# Recognition of a DUF1330 protein by an antibody Fv

The target was a DUF1330 domain-containing protein from Cytophagales.

Target sequence: METPPKAYLVLDLEVTDPAGMARYREQALPLVVQYGGRTIIRELNPVTLEGDWKPKAFVVHEFKDREAALRFYHSEEYAPLKALRNASTRSNGVLVDGLS

Starting Fv, with heavy (HC) and light (LC) chains each numbered sequentially: VH: QVQLQQSDAELVKPGASVKISCKASGYDSDNLVMHWVKQKPEQGLEWIGYIIAIYDLQKYNEKFKGKATLTADKSSSTAYMQLNSLTSEDSAVYFCKMQPQPYWGQGTTLTVSS VL: DIVMTQSQKFMSTSLGNRVSVTCKASQNVNKALAWFQQKPGQSPKTLIYSASTRLSGVPDRFTGSGSGTDFTLTINNVQSEDLAEYFCQQSFYLPFTFGGGTKLEIK

The two are predicted to dock like this:
């Protein structure tokens, strides 16, 4: 097929302000859906199997393609929510393509 | 182009329940996020809550918990709001509003009459 | 709950004039503010979201400005079809809340 692969916004998170994070989720979740995404992983207790990486929480949003994920991430609606997440967590994020 | 079509006006007795529908046409049902809003003359607009259809997940304004129940049928792109234990305070126009904007439903007038 | 205050309930103006509708939030809502137009007997129509972003199909004579707590919808070159009530809504905190509305009358 000539369609682009799905894209995955992957976040590891350490919540530092639980109230801020709860507020973030209330509005970020519908916004992800608005931009054609869906949350396929929300793991609050990841099991470390090897190495030094010990994420506290692990979230994956699947998007139709990379363009949709970037429209969400850089949207005006998301900007204040991104700031709230950054104030409420220590987090790392990447955007990756799936195989299909 | 997206259109939101709500069910017809309702005249009901106190204590009854009503279920208002809102059908989204021209939209992918997998991405349906529907908000509901109450408008009373002279009292303005109140946000009732939203439903995310793919998760069957609702968030309610605390004022409307127990009064309103939001559901959706993804296969028909239709959202529903059930209002229970109706009183005259529930008489209003109710709108559905899809996220993303700008489209609102045409409104459903509910009259609760003893 | 965040209280959204539109201090003027009524405004009267003439065709071609400039009018400003104000909205004040009881707390900082960043730029998460929308403006709606509701004509008599009709459902609301969204004009502006994120404080200043005009929706497609909305005339450029409508502009939004502000952030934090103080927001303004400006209508330049007022036309007869602008007869309506204008509401603001914040979407930064749940529950989302609306201003009380400002009715614009055109002489």
């Amino acid at each position: 097929m000539e369609t682009p692969p799905k894209a995955y916004l992957v976040l590891d998170l350490e919540v530092t302000d639980p109230a801020g994070m709860a507020r973030y989720r209330e509005q970020a979740l519908p916004l992800v859906v608005q931009y054609g995404g869906r949350t396929i992983i929300r793991e609050l207790n990841p099991v470390t199997l090897e190495g030094d990486w010990k994420p506290k929480a692990f979230v994956v949003h699947e998007f139709k393609d990379r363009e949709a994920a970037l429209r969400f991430y850089h949207s005006e609606e998301y900007a204040p929510l991104k700031a709230l997440r950054n104030a409420s967590t220590r987090s790392n994020g990447v955007l990756v393509d799936g195989l299909s | 182009q997206v259109q939101l079509q709500q069910s017809d006006a309702e005249l009901v007795k106190p204590g009854a329940s009503v279920k208002i529908s809102c059908k989204a046409s021209g939209y992918d049902s997998d991405n349906l996020v529907m908000h509901w809003v109450k408008q009373k003359p002279e009292q303005g607009l109140e946000w009732i809550g939203y439903i995310i259809a793919i998760y069957d997940l609702q968030k309610y304004n605390e004022k409307f918990k127990g009064k309103a129940t939001l559901t959706a049928d993804k296969s028909s792109s239709t959202a529903y709001m059930q209002l229970n234990s109706l009183t005259s305070e529930d008489s209003a126009v109710y709108f559905c509003k899809m996220q993303p904007q700008p489209y609102w439903g045409q409104g459903t007038t509910l009259t609760v009459s003893s | 709950d965040i209280v959204m205050t539109q201090s003027q309930k009524f405004m009267s103006t003439s065709l071609g004039n400039r009018v400003s509708v104000t909205c004040k939030a009881s707390q900082n809502v960043n730029k998460a503010l929308a403006w709606f137009q509701q004509k008599p007997g009709q459902s609301p129509k969204t004009l502006i979201y994120s404080a200043s972003t005009r929706l497609s199909g909305v005339p450029d004579r409508f502009t939004g400005s502000g952030s934090g707590t103080d927001f303004t919808l400006t209508i330049n070159n007022v036309q007869s079809e602008d007869l309506a009530e204008y509401f603001c809504q914040q979407s930064f905190y749940l529950p989302f809340t609306f201003g009380g509305g400002t009715k614009l009358e055109i002489k």

Nothing here was measured in an experiment; all structures and binding effects were computational predictions.

## The third loops at target Gln34 and Arg23

The first variant combined HC p.Gln99Leu with LC p.Tyr93Trp. Predicted binding was enhanced, and it became the running best. HC Gln99 had hydrogen-bonded to and packed against target Gln34, whereas leucine held that residue through a backbone hydrogen bond. The larger ring of LC Trp93 kept tyrosine's contact with target Arg23 and also reached Leu84. Elsewhere, HC Asn31 gained a hydrogen bond to the backbone of target Val33, while HC Tyr55 left target Arg38. Neither replacement could be credited alone.

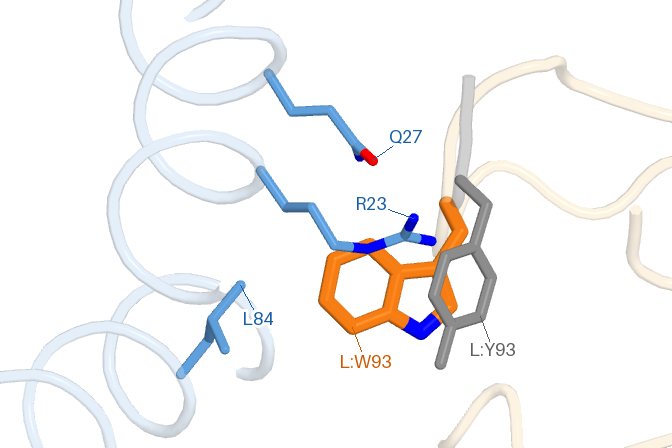
LC p.Tyr93Trp beside target Arg23, Gln27 and Leu84, with the old side chain gray, the new one orange and target residues blue. These views use one predicted model apiece and draw its polar contacts as dashes; the discussion ignores those that don't recur across predictions.

## The first loops and their neighbours

For HC p.Asn31Ser, p.Tyr55His and p.Met98His together, the model indicated a much weaker interface, and they were dropped. HC Asn31 had touched target Val33 and Gly36, HC Tyr55 had covered target Leu29 and Val33 while bonding to the Thr39 backbone, and HC Met98 had lacked a steady partner. A smaller, more polar ring may have suited that hydrophobic patch poorly, but no reliable pose emerged to show it.

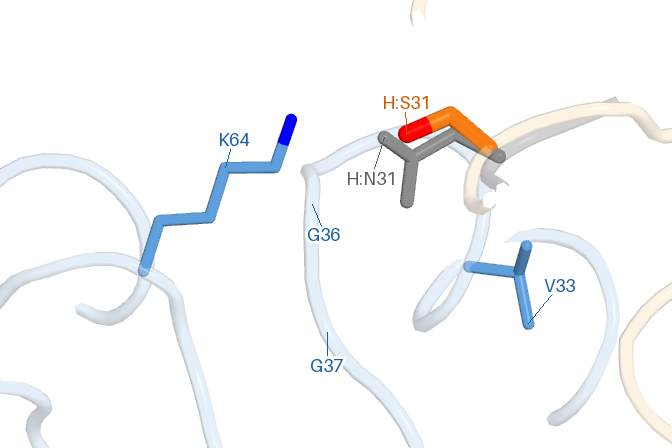
HC p.Asn31Ser near target Val33, Gly36 and Gly37.

Under LC p.Ala32Arg alone, predicted affinity moved sharply downward, leaving the running best unchanged. The alanine, in CDR-L1, had made no lasting contact with the target. The variant could not be placed with confidence, so any difficulty in housing the long, charged side chain remained an inference.

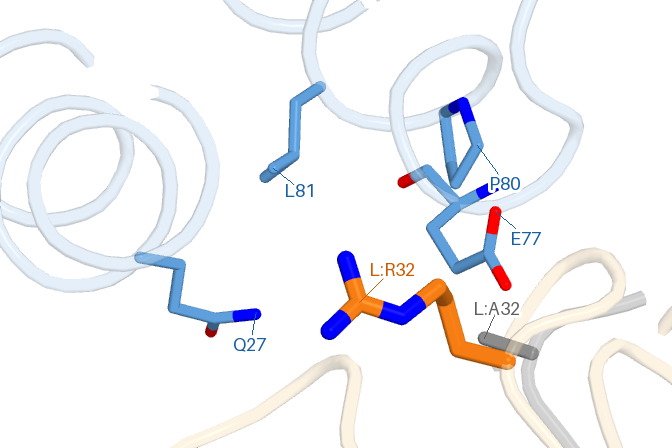
LC p.Ala32Arg laid onto the earlier pose, near target Gln27, Glu77, Pro80 and Leu81.

## CDR-L3 at target Arg23 and Pro80

The binder bearing LC p.Trp93Phe was predicted to stick to the target better than the running best, and took its place. Phenylalanine gave up target Leu84 but stayed against Arg23, and neighbouring LC Phe92 gained a backbone hydrogen bond to that arginine. The smaller ring may have let the loop settle more favorably. The improvement came despite lost CDR-H3 contacts with target Gln34 and Tyr35.

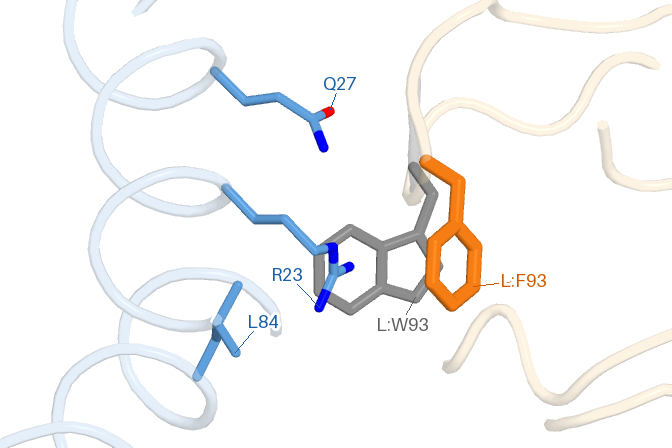
LC p.Trp93Phe with target Arg23, Gln27 and Leu84.

The pair HC p.Asn31Ser and LC p.Phe92Thr underperformed the running best in the predictions. HC Ser31 kept the bond to the backbone of target Val33 but no longer packed there. LC Thr92 retained target Gln27 and Pro80 but lost its backbone bond to Arg23, from which LC Phe93 also withdrew. New LC contacts with target Glu76 and Glu77 apparently did not make up for these losses.

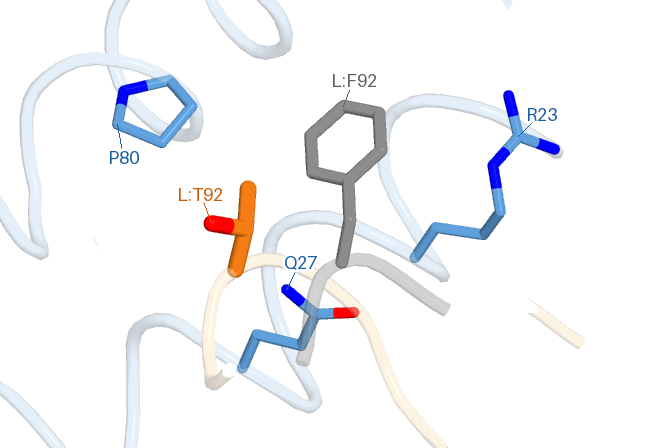
LC p.Phe92Thr with target Arg23, Gln27 and Pro80.

## The hydrophobic patch and the target's glutamates

Next, HC p.Tyr55Ile was examined with LC p.Ser50Asn and p.Thr53Asn. Predicted binding was greatly diminished. In the running best, LC Ser50 had rested on target Glu76, which LC Thr53 only grazed. Isoleucine lacked a hydroxyl to reproduce the bond from HC Tyr55 to the backbone of target Thr39. That was a plausible cost, although the variant gave no dependable structure.

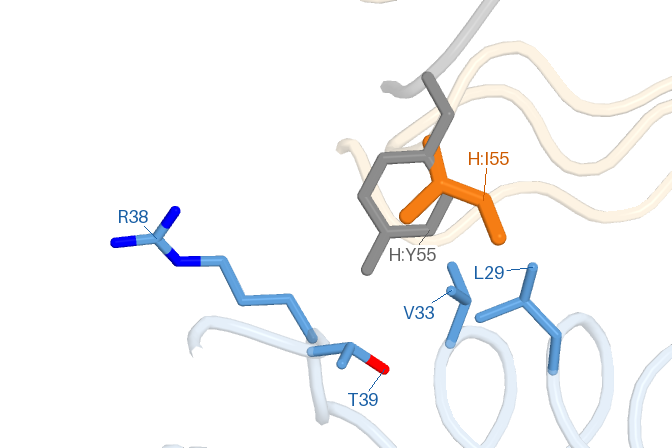
HC p.Tyr55Ile laid onto the earlier pose, beside target Leu29, Val33, Arg38 and Thr39.

Under LC p.Ala32Arg, now in the background containing LC Phe93, computed affinity fell steeply, and the variant was set aside. Where alanine had had no steady partner, arginine formed a salt bridge with target Glu77 and a hydrogen bond to Gln34. The pose shifted, however. CDR-H1 gained contacts with target Gly37 and Arg38, while HC Asn31 lost its bond to target Val33 and HC Ile52 lost its packing there. An attractive charge pair seemed to have come at the expense of the wider fit.

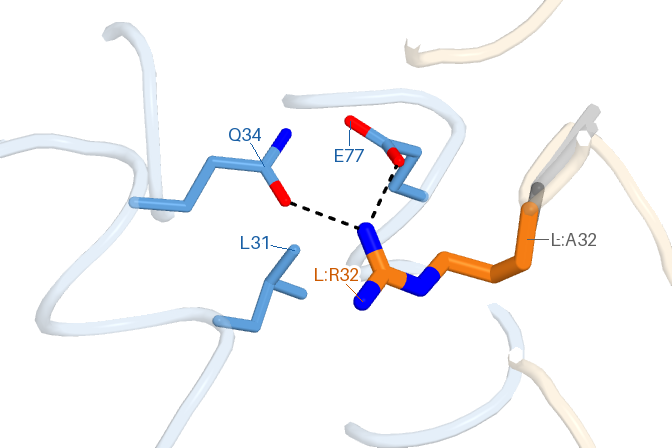
LC p.Ala32Arg near target Leu31, Gln34 and Glu77, with the old binder laid onto the new pose.

The binder bearing HC p.Ile52Leu and p.Lys59Thr was expected to hold the target far less well than the running best. HC Ile52 had nestled among target Leu29, Pro30 and Val33, and HC Lys59 had formed a salt bridge with target Glu26. Threonine removed the charge, and leucine moved the side chain's branch point. Either could have mattered, and no trustworthy pose was obtained.

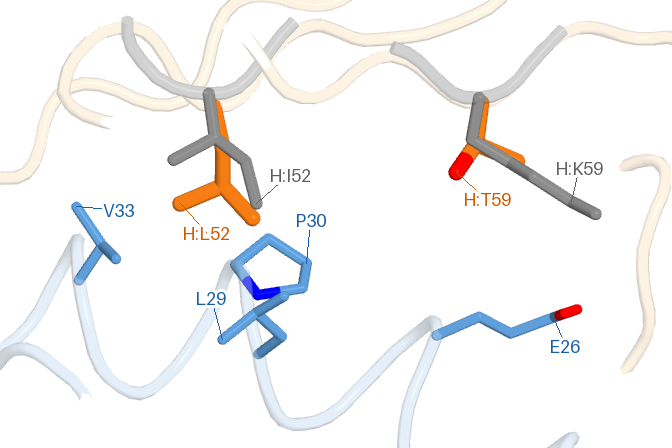
HC p.Ile52Leu and p.Lys59Thr laid onto the earlier pose, with target Glu26, Leu29, Pro30 and Val33.

## CDR-H3 and CDR-L1 at target Gln34 and Gln27

The set HC p.Leu99Gln, HC p.Pro100Gly and LC p.Ala32Arg outperformed the running best in predicted binding and was carried forward. The restored HC Gln99 hydrogen-bonded to target Gln34 in place of leucine's backbone bond, while HC Gly100, like the proline, only brushed that residue. LC Arg32 now bonded to target Gln27 and the Glu77 backbone and lay against Pro80 and Leu81. LC Phe92 also reached target Leu81, although CDR-H1 lost contacts with target Val33 and Gln34.

Since the arginine alone had twice been strongly unfavorable, its effect depended on context. The altered CDR-H3, perhaps through glycine's flexibility, may have allowed it a better seat, but the two HC replacements were not separated.

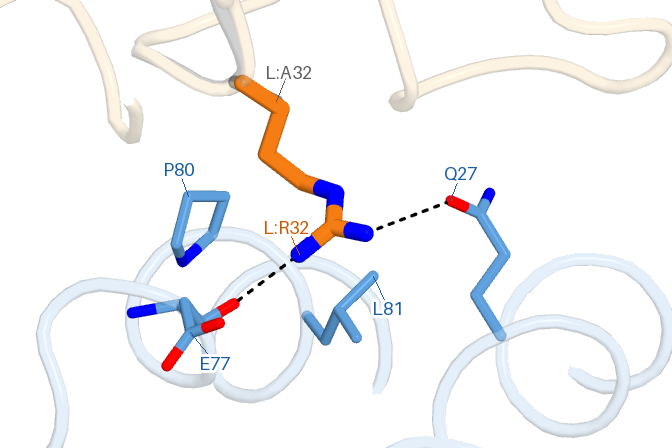
LC p.Ala32Arg among target Gln27, Glu77, Pro80 and Leu81.

## CDR-H2 at target Leu29, Val33 and Thr39

According to the model, HC p.Ile52Trp with p.Tyr55Trp greatly weakened the interface, so neither was kept. The original side chains had shared target Leu29 and Val33, with the tyrosine extending to Arg38 and Thr39. Two bulky indoles may have crowded this patch, though the complex was too uncertain to confirm that.

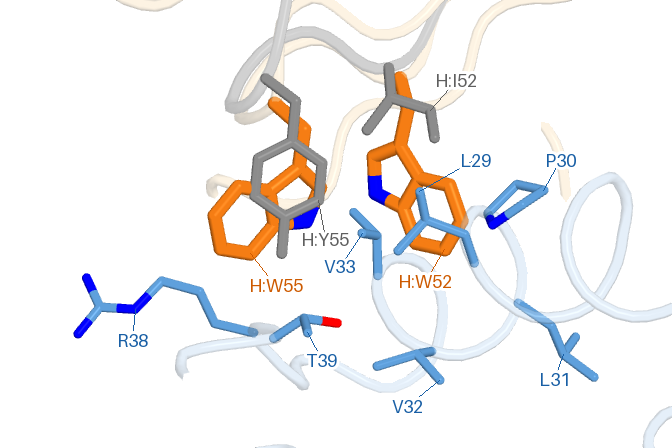
HC p.Ile52Trp and p.Tyr55Trp laid onto the earlier pose, near target Leu29, Pro30, Val33, Arg38 and Thr39.

Another variant joined HC p.Tyr55Asp and p.Gln99Lys to LC p.Phe96Tyr. Computed binding was severely diminished, with no credible pose. Aspartate removed the ring that had covered target Leu29 and Val33, and lysine put a charge on the neutral partner of target Gln34. LC Phe96 had merely skimmed target Gln27. Burying new charges could have been costly, but no single cause was isolated.

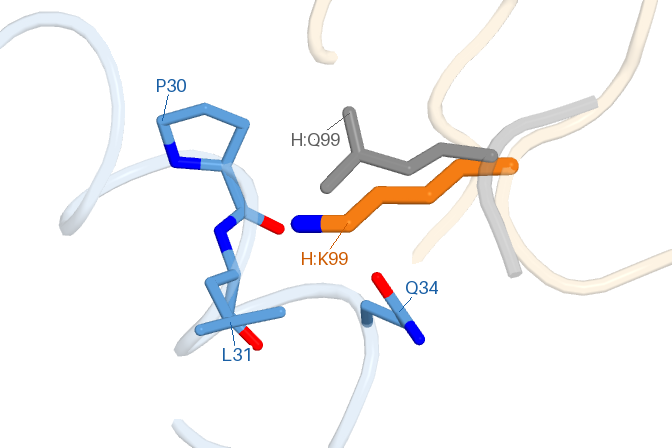
HC p.Gln99Lys laid onto the earlier pose, beside target Pro30, Leu31 and Gln34.

With HC p.Tyr55Trp, HC p.Gln99Leu and LC p.Ser50Asp, the modelled interface was far weaker than that of the running best, and its geometry was unresolved. The variant gave up the tyrosine that bonded to target Thr39 and the glutamine that bonded to target Gln34. LC Ser50 had lain at the edge of target Glu76 and Glu77, where an aspartate might have met repulsion.

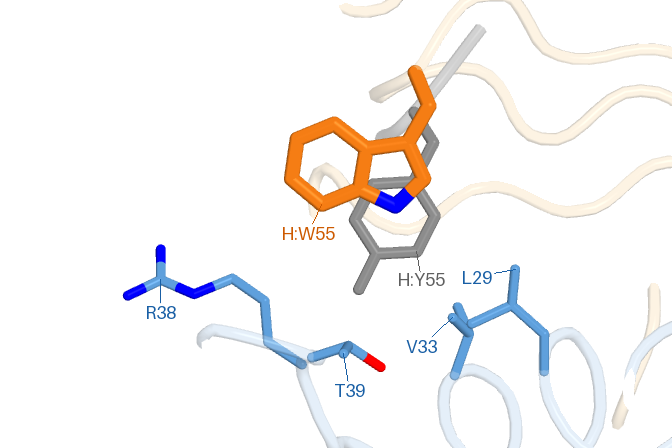
HC p.Tyr55Trp laid onto the earlier pose, with target Leu29, Val33, Arg38 and Thr39.

## Side chains facing target Arg23 and Val33

Under HC p.Leu32Phe and LC p.Phe93Leu, expected affinity moved far downward. HC Leu32 had made no steady contact, and phenylalanine there scarcely reached target Val33. LC Leu93 still met target Arg23. Despite some gains elsewhere, HC Ile52 and Ile54 lost target Val33 and HC Tyr55 lost target Leu29, suggesting a looser hold on the hydrophobic patch.

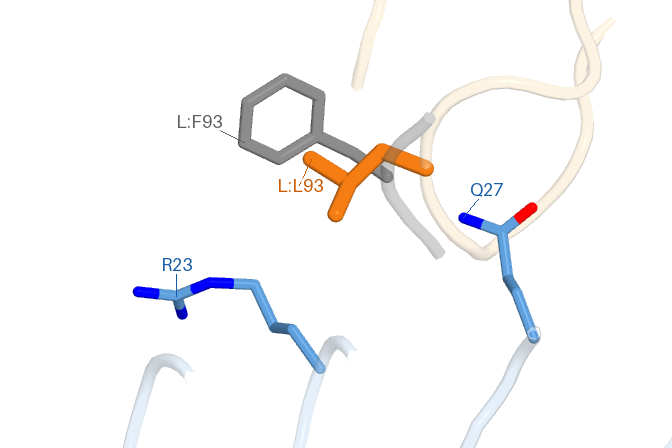
LC p.Phe93Leu beside target Arg23 and Gln27.

The binder bearing only LC p.Phe93Leu was predicted to stick far worse than the running best, so this replacement sufficed for a large loss. Leucine preserved the contact with target Arg23, but adjacent LC Phe92 lost its backbone bond to that residue and its packing on target Pro80 and Leu81. The flat ring of LC Phe93 therefore seemed to help position its neighbour.

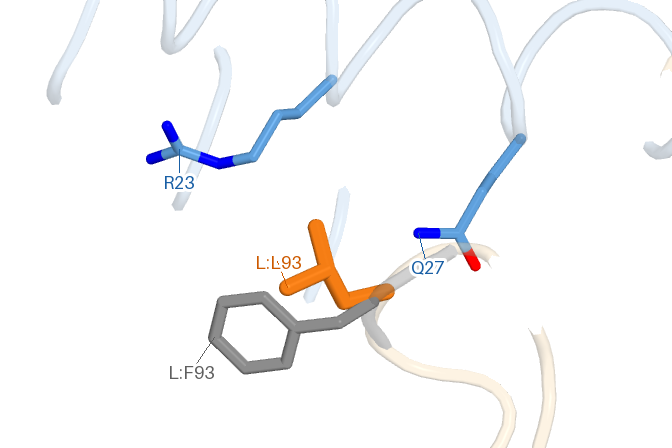
LC p.Phe93Leu as a single replacement, with target Arg23 and Gln27.

The set HC p.Tyr27Thr, p.Tyr55Phe and p.Gly100Tyr fell well short of the running best in the predictions, and no convincing complex was found. HC Tyr27 and Gly100 had only lightly touched target Gln34. HC Phe55 kept a ring but had no hydroxyl to offer the backbone of target Thr39. The added bulk at HC position 100 was an equally possible cause.

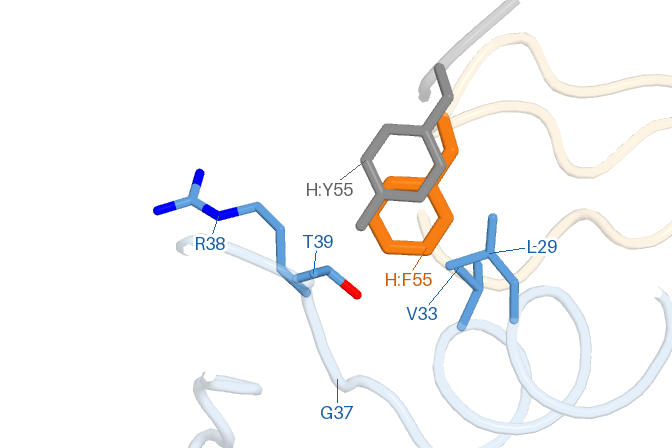
HC p.Tyr55Phe laid onto the earlier pose, near target Leu29, Val33, Arg38 and Thr39.

## The light chain at target Glu77 and Pro80

LC p.Tyr49Phe was examined together with LC p.Phe92Pro. Predicted binding was greatly reduced. At framework position LC 49, phenylalanine lay against target Glu77 as tyrosine had. LC Pro92 kept the backbone bond to target Gln27 but lost Arg23, Pro80 and Leu81. LC Asn30 also left target Pro80, and LC Arg32 lost its bond to the target's Glu77 backbone. The pattern pointed toward the small, rigid proline without proving it responsible.

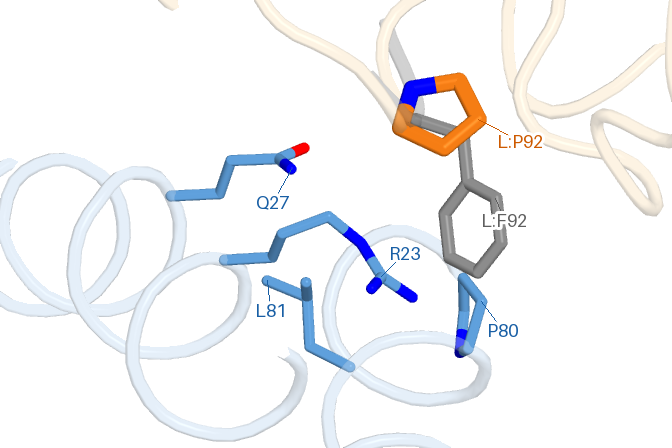
LC p.Phe92Pro with target Arg23, Gln27, Pro80 and Leu81.

For HC p.Tyr27Arg with LC p.Tyr49Trp, the model indicated a weaker interface, and the running best stood. HC Arg27 lost the tyrosine's faint contact with target Gln34. LC Trp49 only grazed target Gln34 and Glu77, whereas tyrosine had packed on the latter, so the larger ring apparently fitted less closely.

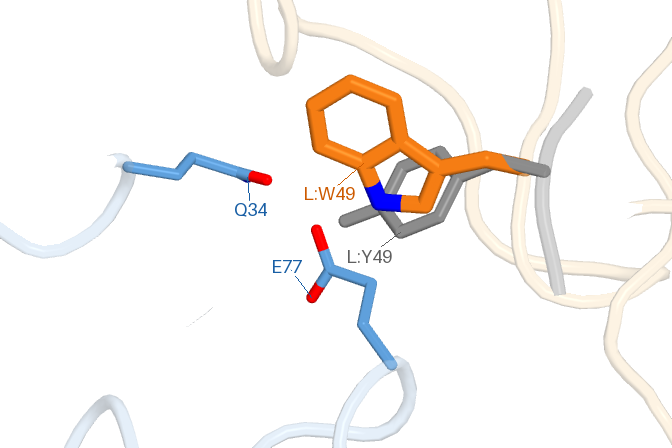
LC p.Tyr49Trp beside target Gln34 and Glu77.

## The interface as a whole

The best design overall differed from the start by HC p.Pro100Gly, LC p.Ala32Arg and LC p.Tyr93Phe, with HC position 99 back at glutamine. It was predicted to bind far better than the starting Fv, and its interface was modelled with confidence.

Final sequence: VH: QVQLQQSDAELVKPGASVKISCKASGYDSDNLVMHWVKQKPEQGLEWIGYIIAIYDLQKYNEKFKGKATLTADKSSSTAYMQLNSLTSEDSAVYFCKMQGQPYWGQGTTLTVSS VL: DIVMTQSQKFMSTSLGNRVSVTCKASQNVNKRLAWFQQKPGQSPKTLIYSASTRLSGVPDRFTGSGSGTDFTLTINNVQSEDLAEYFCQQSFFLPFTFGGGTKLEIK

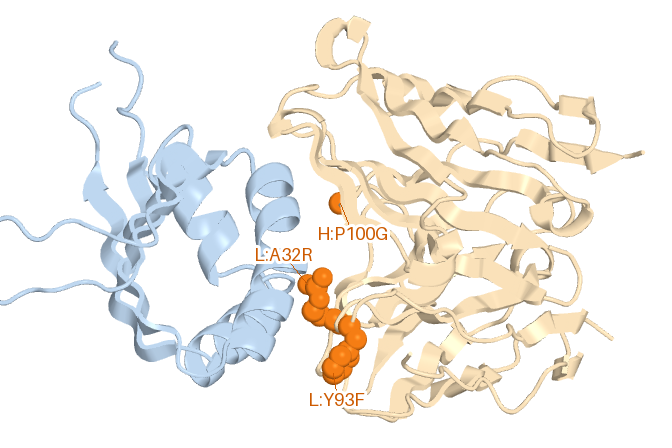
The final complex, with the target pale blue, the binder pale orange and side chains that differ from the start as orange spheres.

On the heavy chain, the predictions favored hydrophobic cover for target Leu29, Pro30 and Val33, supplied by HC Val33, Tyr50, Ile52, Ile54 and Tyr55. Polar contacts bordered it: HC Tyr55 bonded to the backbone of target Thr39, positive HC Lys59 paired with target Glu26, and neutral HC Gln99 met target Gln34.

On the light chain, they favored phenylalanine at LC 92 against target Pro80 and Leu81, with its backbone bonded to target Arg23 and Gln27. They also favored phenylalanine over tryptophan or leucine at LC 93. Arginine at LC 32 linked target Gln27 with the Glu77 to Leu81 stretch, but was favored only alongside HC Gln99 and Gly100.

The predictions argued against introducing that arginine alone or removing the ring at LC 93. With less certainty, because these replacements came in groups, they also argued against changing HC Ile52 or Tyr55, removing the charge of HC Lys59, shrinking LC Phe92 or enlarging LC Tyr49.